Designing a minibinder against a Saccharopolyspora sugar kinase

The surface our binder covers is a largely hydrophobic pair of helices and the long loop between them, with charged residues around the rim. It belongs to a Saccharopolyspora sugar (pentulose or hexulose) kinase, and the sequence may represent just one domain.

Target sequence: MPRTFAETLSFVLRYQAESAEDVAARLRQLGLLGATAEWLEGVAAGAVFASDLEQRALAQVLRVPLEYFADPRTTALVDAVLVLTAALQQRNMQLVGPCRCGSVSAQDYLALYAALLLGSSVNS

Starting binder, 85 residues: NELEKYGSEPVSGPLDELLDNIVASAARQSRKAFNRFKRIVRSAREKILEQAENGSEYSLEFLARMYRIVSRLDELLDKKEAAMQ

Co-folded model of the target and the binder:
Amino acid sequence: MPRTFAETLSFVLRYQAESAEDVAARLRQLGLLGATAEWLEGVAAGAVFASDLEQRALAQVLRVPLEYFADPRTTALVDAVLVLTAALQQRNMQLVGPCRCGSVSAQDYLALYAALLLGSSVNS
Amino acid sequence: NELEKYGSEPVSGPLDELLDNIVASAARQSRKAFNRFKRIVRSAREKILEQAENGSEYSLEFLARMYRIVSRLDELLDKKEAAMQ
């Protein structure tokens, strides 16, 4: 079953270093003047409806393609990128300097993750 | 063999930057962490080749993409190791 918008938003928010307040502030900078931390939490919980315009702004602020919220294939690829980034941070292998996820294709991220997982395997 | 052809293709500029950053991060952590990462990359390369020959759940195109990445990582790790002398 494909995930709902709220479930997908909750997933990507778990991987943001920014607080709900910081994300809401960025949404307000795009012109969504009603965006608050409480509103964002409500949308992620499924209690508040996000319009098409609001979904587009969220995709921009969270640096995911708009299709992340609607296309199961894009959802799976972006989720894998988020997991890989967290796994690298967990191993104290943080990226040095700025790295923009949108510049590396999702297929390249997934291939990197799969390769590192395969090389880390102890299944001889 | 077939994967060696794909492994010689250059990676994109953004991907190359990401891989270089990962190698630099491993080197900054410790020599032990760097060596462990080298072993992971070398093991991945061997297992990718084995799967290409013996069958895999991954498509040949995806295995080729994996191989290109680990081949570049291996190059960057060797280069970084020489610089750590």

Every structure and outcome here comes from computation, and none from experiment. The binder's second helix runs along the target's loop, while its third and fourth meet the target's last helix. Substitutions are always in the binder. Each design is built on the best one so far, the reference, and compared with it.

1. We begin with Leu18Phe and Lys47Tyr. Leu18, in the second helix, rests against the target's Leu95, Val104 and Tyr109. Lys47, in the third, lies against target Leu118 and hydrogen-bonds to its backbone and that of Ser121. Predicted affinity falls, and the binder cannot be placed reliably. The larger ring at 18 may crowd its site, or tyrosine may fail to replace lysine's hydrogen bonds. We keep the starting design.

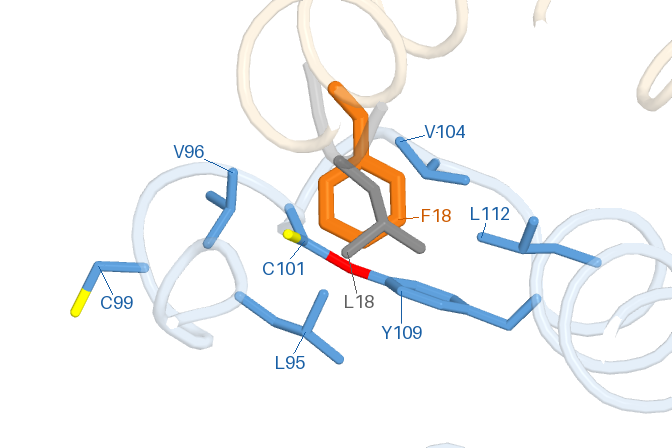
Leu18Phe near target Leu95, Val104 and Tyr109, with the old side chain gray, the new one orange and the target's residues blue. Dashes in these pictures mark polar contacts in a single prediction; some don't hold up in repeat predictions, and the text doesn't count them.

2. Next come Ala24Leu and Phe62His. Ala24, in the second helix, has no consistent partner, while Phe62, in the fourth, covers target Leu110, Ala111 and Ala114. Predicted affinity is essentially unchanged, so the reference stands. Leu24 finds no partner either, and His62 keeps Leu110 and Ala111. A smaller, more polar ring appears adequate here.

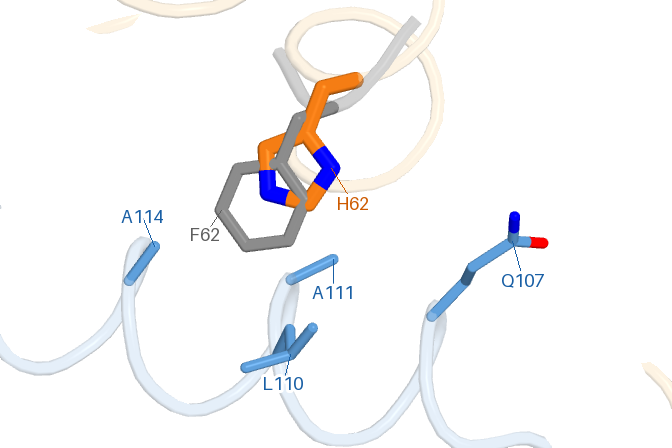
Phe62His beside target Leu110, Ala111 and Ala114.

3. Now Leu18Phe is paired with Phe37Met. Leu18 sits among target Leu95, Val104 and Tyr109, and Phe37, in the third helix, touches Met93 and Leu116. The pair lowers predicted affinity and is dropped. Phe18 meets target Cys99 and Leu112 instead, and Met37 has no steady contact. The binder's Ile22 loses Leu88, although its Gln29 gains Arg91 and Met93. Either substitution could be disturbing the hydrophobic fit.

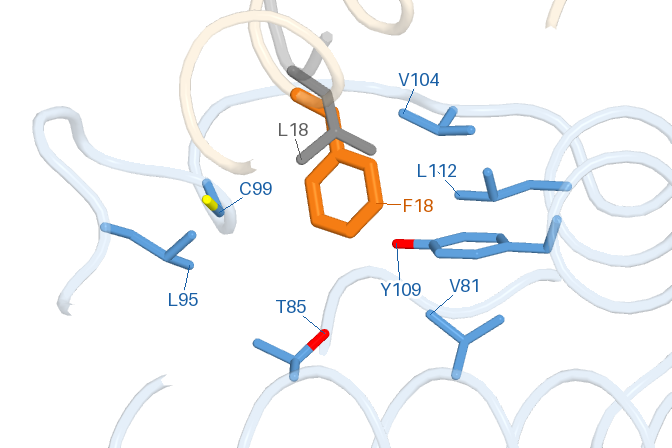
Leu18Phe among target Leu95, Cys99, Val104, Tyr109 and Leu112.

4. Phe37Met returns with Lys47Phe, replacing the ring against target Met93 and Leu116 and the lysine that bonds to Leu118 and Ser121. Predicted affinity falls, with no dependable binding arrangement, and we keep neither. Phe18 and Met37 together still allow the binder to dock, whereas both designs with a ring at 47 leave its position uncertain. That points to lysine, whose amine suits the exposed backbone carbonyls at a helix's end.

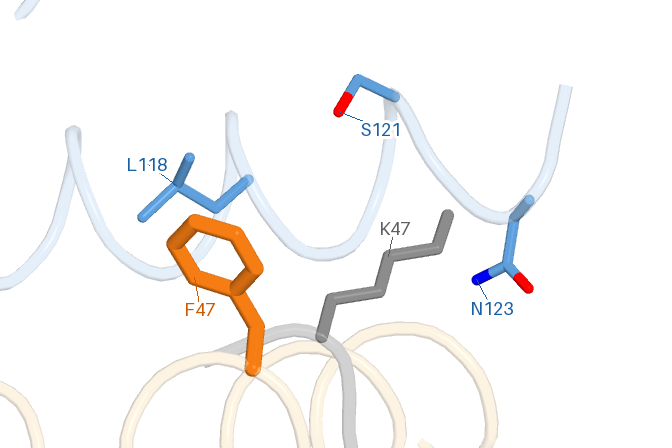
Lys47Phe near target Leu118, Ser121 and Asn123.

5. Consider Phe37Leu with Val70Ala. Phe37 touches target Met93 and Leu116, and Val70, in the fourth helix, just brushes Ala115. Predicted affinity holds about level, and the reference stays. Leu37 only grazes the ring's partners, Ala70 has no regular contact, and the binder's Ile22 loses Leu88. The contacts do not explain why this thinner packing costs so little.

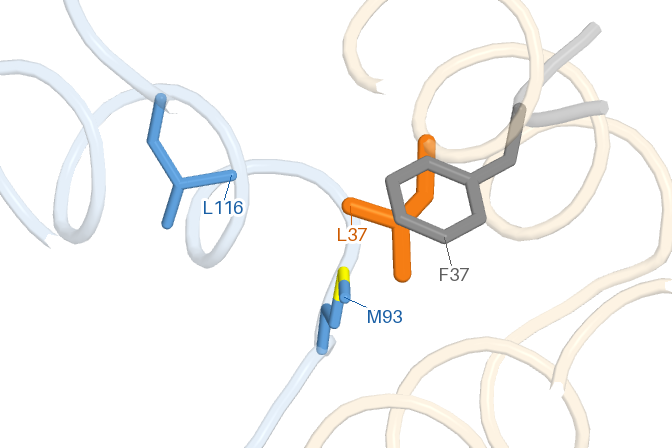
Phe37Leu with target Met93 and Leu116.

6. This design combines Asn21Leu and Phe62Ile. Asn21, in the second helix, touches target Val96 and hydrogen-bonds to its backbone, while Phe62 covers Leu110, Ala111 and Ala114. There is little change in predicted affinity, and neither is adopted. Leu21 trades the hydrogen bond for packing with Leu95, Val96 and Cys99. Ile62 has no lasting contact, and the binder's Arg36 comes near the like-charged target Arg91. Gains and losses may cancel.

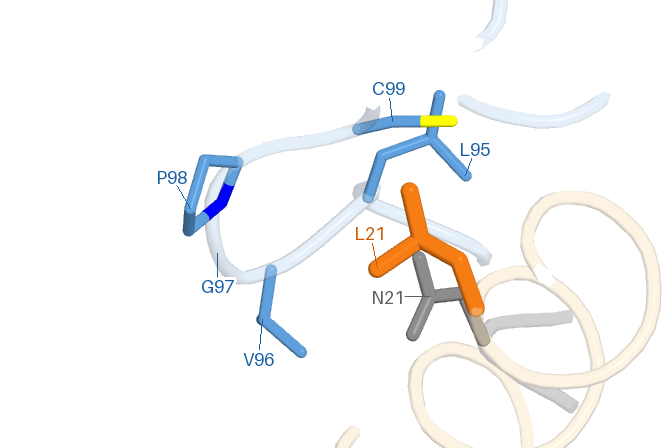
Asn21Leu beside target Leu95, Val96 and Cys99.

7. Ala44Gly and Ile48Thr both lie in the third helix. Ala44 lightly touches target Ala115, Leu118 and Gly119, and Ile48 grazes Leu118. Predicted affinity rises, making this the new reference. Gly44 keeps the same light contacts, and Thr48 brushes Ala115 as well as Leu118. The binder's Val70 settles against Ala115, while its Leu18, Phe62 and Ile69 lose Val104, Ala114 and Ala111, respectively. Smaller side chains perhaps let the helices seat differently, but we cannot credit either substitution alone.

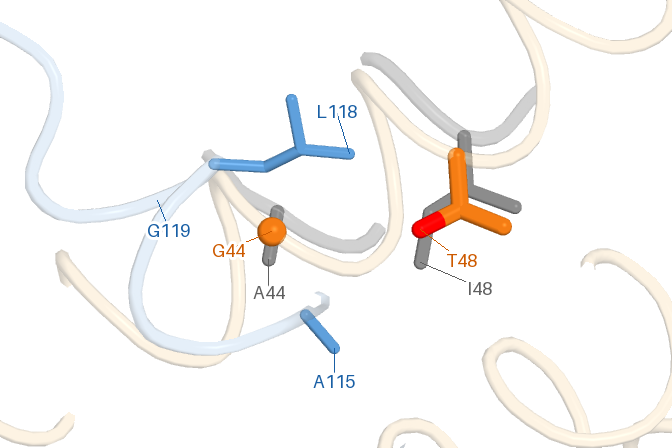
Ala44Gly and Ile48Thr facing target Ala115, Leu118 and Gly119.

8. In the second helix we try Glu17Gln and Ile22Arg. In the reference, Glu17 forms a salt bridge with target Arg100, and Ile22 nestles against Leu88 and Leu95. Predicted affinity falls sharply, and no trustworthy complex emerges, so both are discarded. Glutamine lacks the charge for the salt bridge, and arginine would bring a charge among leucines. Either could contribute.

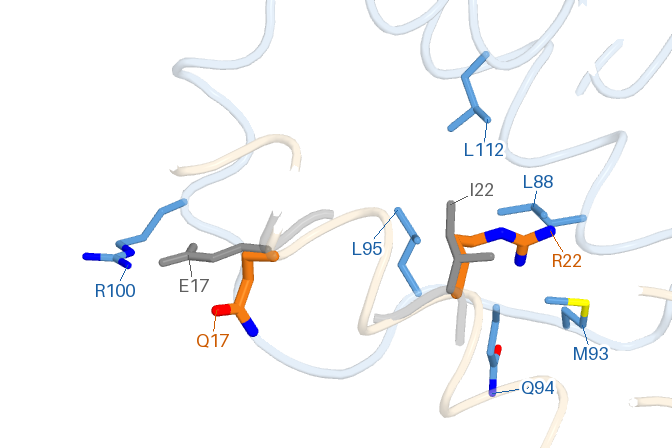
Glu17Gln and Ile22Arg, laid onto the earlier design's pose, near target Arg100, Leu88 and Leu95.

9. Phe37Leu now accompanies Gln51Glu, also in the third helix. Here Phe37 contacts target Arg91, Met93 and Leu116, and Gln51 leans on Leu118. Down goes predicted affinity, and the reference remains. Leu37 has no stable contact, and Glu51 hardly reaches Leu118. The binder's Ser25 and Gln29 lose hydrogen bonds to the target's loop, though its Ile40 gains Leu116 and Phe62 regains Ala114. Since Leu37 was tolerated earlier, the cost may come from a charge beside Leu118, or from the ring mattering more in this reference.

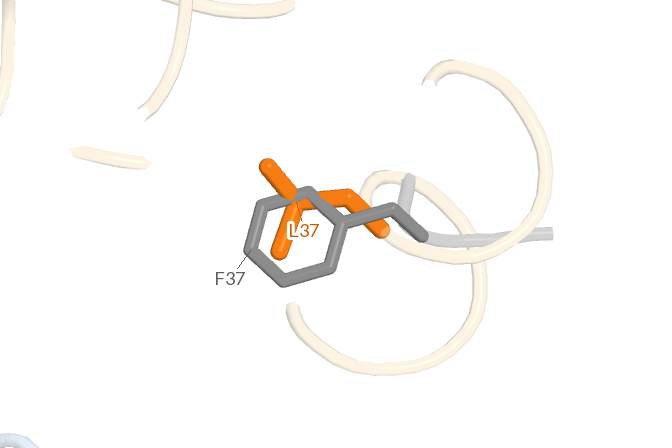
Phe37Leu, with the old binder laid onto the new pose and no target residue close enough to be drawn.

10. Take Ala26Met with Leu73Val. Ala26, in the second helix, sits against target Met93, while Leu73, in the fourth, skims Leu112 and Leu116. We see a large fall in predicted affinity and no well-defined docking, so we keep neither. Methionine may be too long for the space at 26, although shortening residue 73 could also matter.

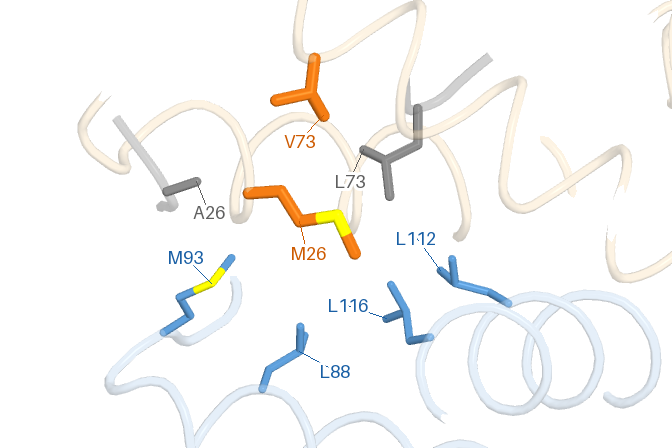
Ala26Met and Leu73Val, laid onto the earlier design's pose, near target Leu88, Met93, Leu112 and Leu116.

11. Here we make Ser25Ala and Val70Ile. Ser25, in the second helix, touches target Met93 and hydrogen-bonds to the Gln94 backbone, and Val70 rests on Ala115. Predicted affinity rises, and both pass into the reference. Ala25 keeps Met93, while Ile70 reaches Leu116 as well as Ala115. The binder's Arg28 now bonds to the Gln94 backbone, though its Gln29 loses a bond to Asn92. Arg28 plausibly makes up for the serine while isoleucine adds hydrophobic contact.

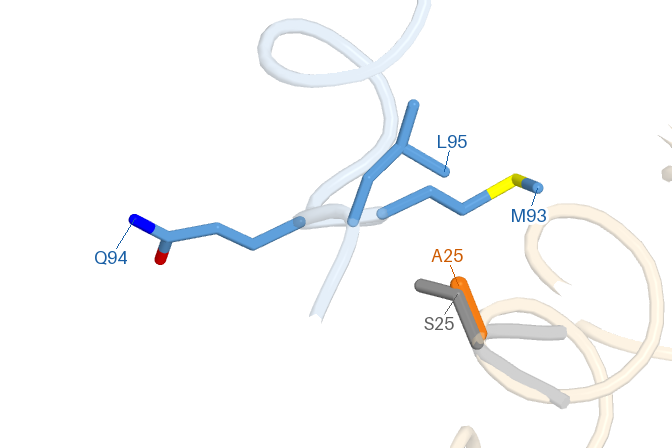
Ser25Ala beside target Met93, Gln94 and Leu95.

12. Our next pair is Ile40Glu and Leu73Ile. Ile40, in the third helix, lies against target Gly119, and Leu73 has only glancing contact with Leu112 and Leu116. The result is a rise in predicted affinity, and we carry both forward. Glu40 forms a salt bridge with target Arg91 and touches Gly119 and Ser120. Ile73 has no consistent contact, and the binder's Ile70 loses Leu116. The new charge pair is the likeliest explanation, though it is not tested alone.

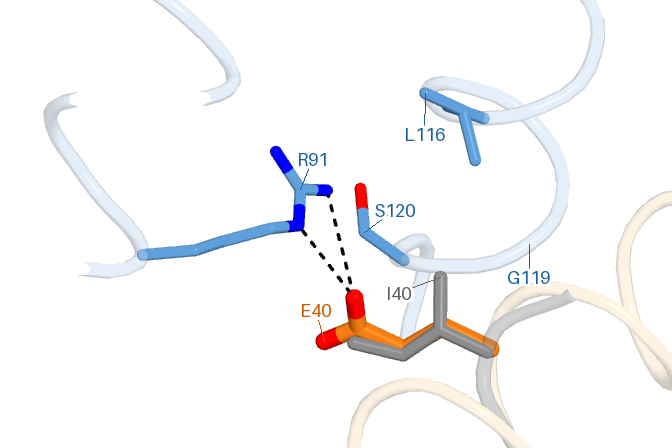
Ile40Glu among target Arg91, Gly119 and Ser120.

13. We then apply Glu40Ile and Ile70Ala. Glu40 pairs with target Arg91 and touches Gly119 and Ser120, while Ile70 covers Ala115. Predicted affinity falls, leaving the reference in place. Ile40 meets Leu116 and Gly119 but cannot form the salt bridge, and Ala70 scarcely reaches Ala115. The binder's Leu15, Tyr58 and Met66 also lose contacts, while its Leu19 gains Leu112. Because Ala70 was tolerated in an earlier design, the lost salt bridge is the stronger suspect.

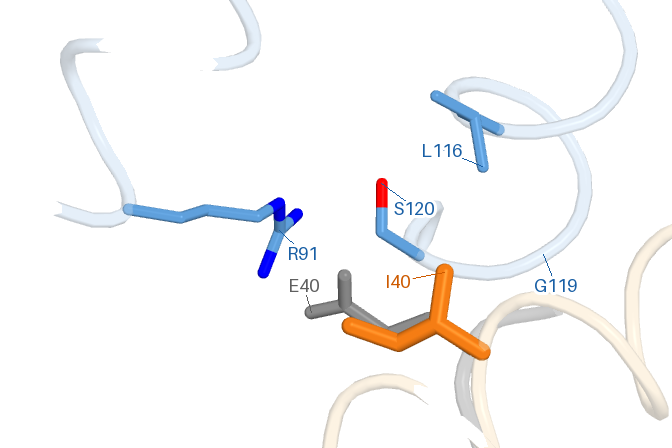
Glu40Ile among target Arg91, Leu116, Gly119 and Ser120.

14. Ala25Leu comes with Arg68Thr. Ala25 lies against target Met93, and Arg68, in the fourth helix, makes only faint contact with Asp108. Predicted affinity falls steeply, the binder's placement becomes uncertain, and both are set aside. Position 25 accepts serine and alanine, so leucine may be too bulky against the loop. Removing a positive charge near Asp108 could also play a part.

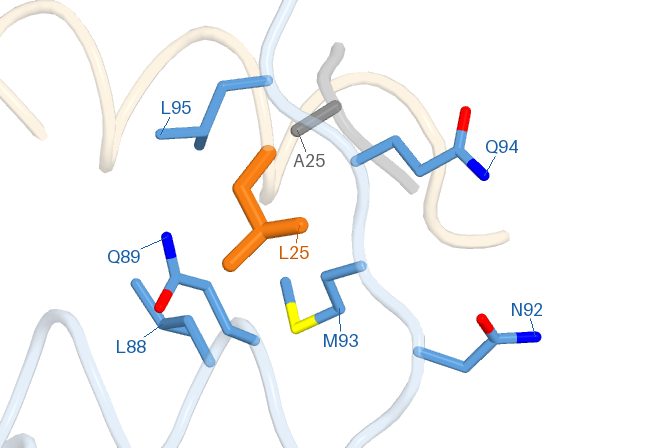
Ala25Leu near target Leu88, Asn92, Met93 and Gln94.

15. Now for Gln29Met and Ile70Val. Gln29, in the loop after the second helix, touches target Met93, and Ile70 touches Ala115. This pair brings predicted affinity down and is not kept. Both new side chains retain those partners, but the binder's Ala26 loses Met93. The contacts say little more, though valine may fill its space less fully than isoleucine.

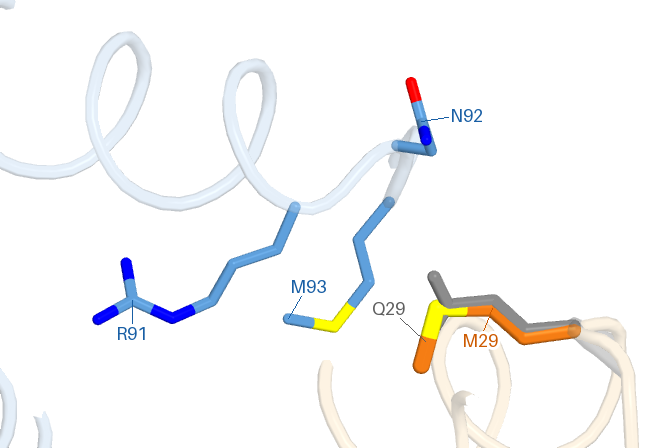
Gln29Met beside target Arg91, Asn92 and Met93.

16. We turn to Ile22Val and Phe62Leu. Ile22 presses against target Leu88, and Phe62 against Leu110 and Ala111. A fall in predicted affinity leaves the reference as it is. Val22 only brushes Leu88, Met93, Leu95 and Leu112, and Leu62 keeps just Ala111. The binder's Leu15 loses Val104, and its Arg65 loses Ala111. With histidine and isoleucine tolerated at 62 earlier, an underfilled site at 22 seems the likelier cause.

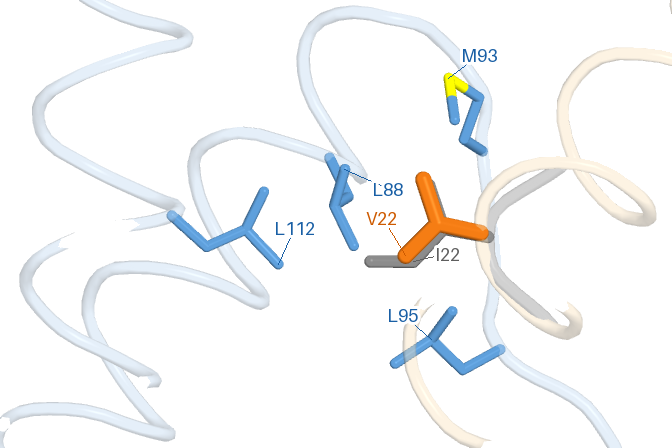
Ile22Val among target Leu88, Met93, Leu95 and Leu112.

17. Ala26Ile and Val41Ile each add bulk. Ala26 contacts target Met93, and Val41, in the third helix, grazes Leu116. Predicted affinity falls, so neither is retained. Both isoleucines keep the same partners. The binder's Gln29 gains hydrogen bonds to the Arg91 and Asn92 backbones and its Leu19 gains Leu112, while its Met66 loses Leu118. These changes offer no clear explanation, but crowding at 26 would fit the methionine result too.

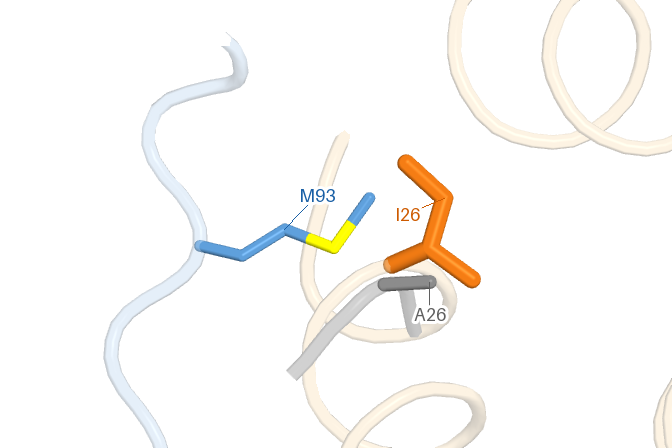
Ala26Ile beside target Met93.

The best design overall is design 12, which carries Ser25Ala, Ile40Glu, Ala44Gly, Ile48Thr, Val70Ile and Leu73Ile. Its predicted affinity is far above that of the start, and its interface is modelled with confidence.

Final sequence: NELEKYGSEPVSGPLDELLDNIVAAAARQSRKAFNRFKREVRSGREKTLEQAENGSEYSLEFLARMYRIISRIDELLDKKEAAMQ

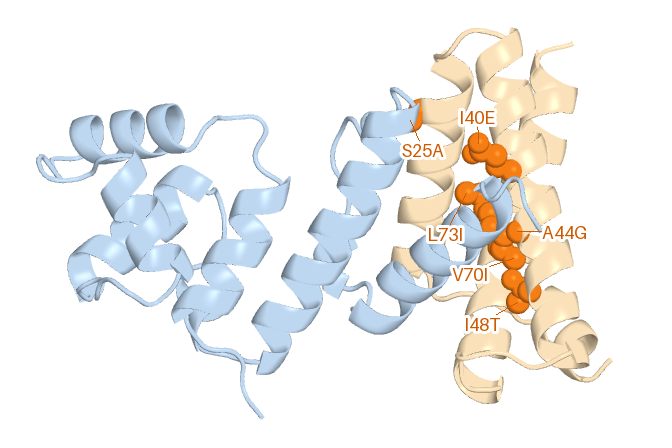
The whole final complex, with the target pale blue, the binder pale orange and the side chains that differ from the start as orange spheres.

So what does this target want? Remembering that the substitutions come in pairs, the predictions favor a closely fitted hydrophobic center. On the binder, that means Leu18 against target Cys101 and Tyr109, Ile22 against Leu88, Phe37 against Met93 and Leu116, and Ile70 against Ala115. The binder's Met66 and Ile69, never varied, also cover the target's last helix, and position 62 seems more forgiving. Small residues are favored at 25 and 26, facing target Met93, and so is the combination of Gly44 and Thr48 near Leu118.

Around the rim, the predictions favor complementary polar groups. The binder's Glu17 and Glu40 pair with target Arg100 and Arg91, and its Arg65 with Asp108. Its Arg28 bonds to the backbone of Gln94, and its Lys47 to that of Leu118 and Ser121. They argue against aromatic rings at 18 or 47, bulk at 25 or 26, a charged or shorter residue at 22, and giving up the acid at 40.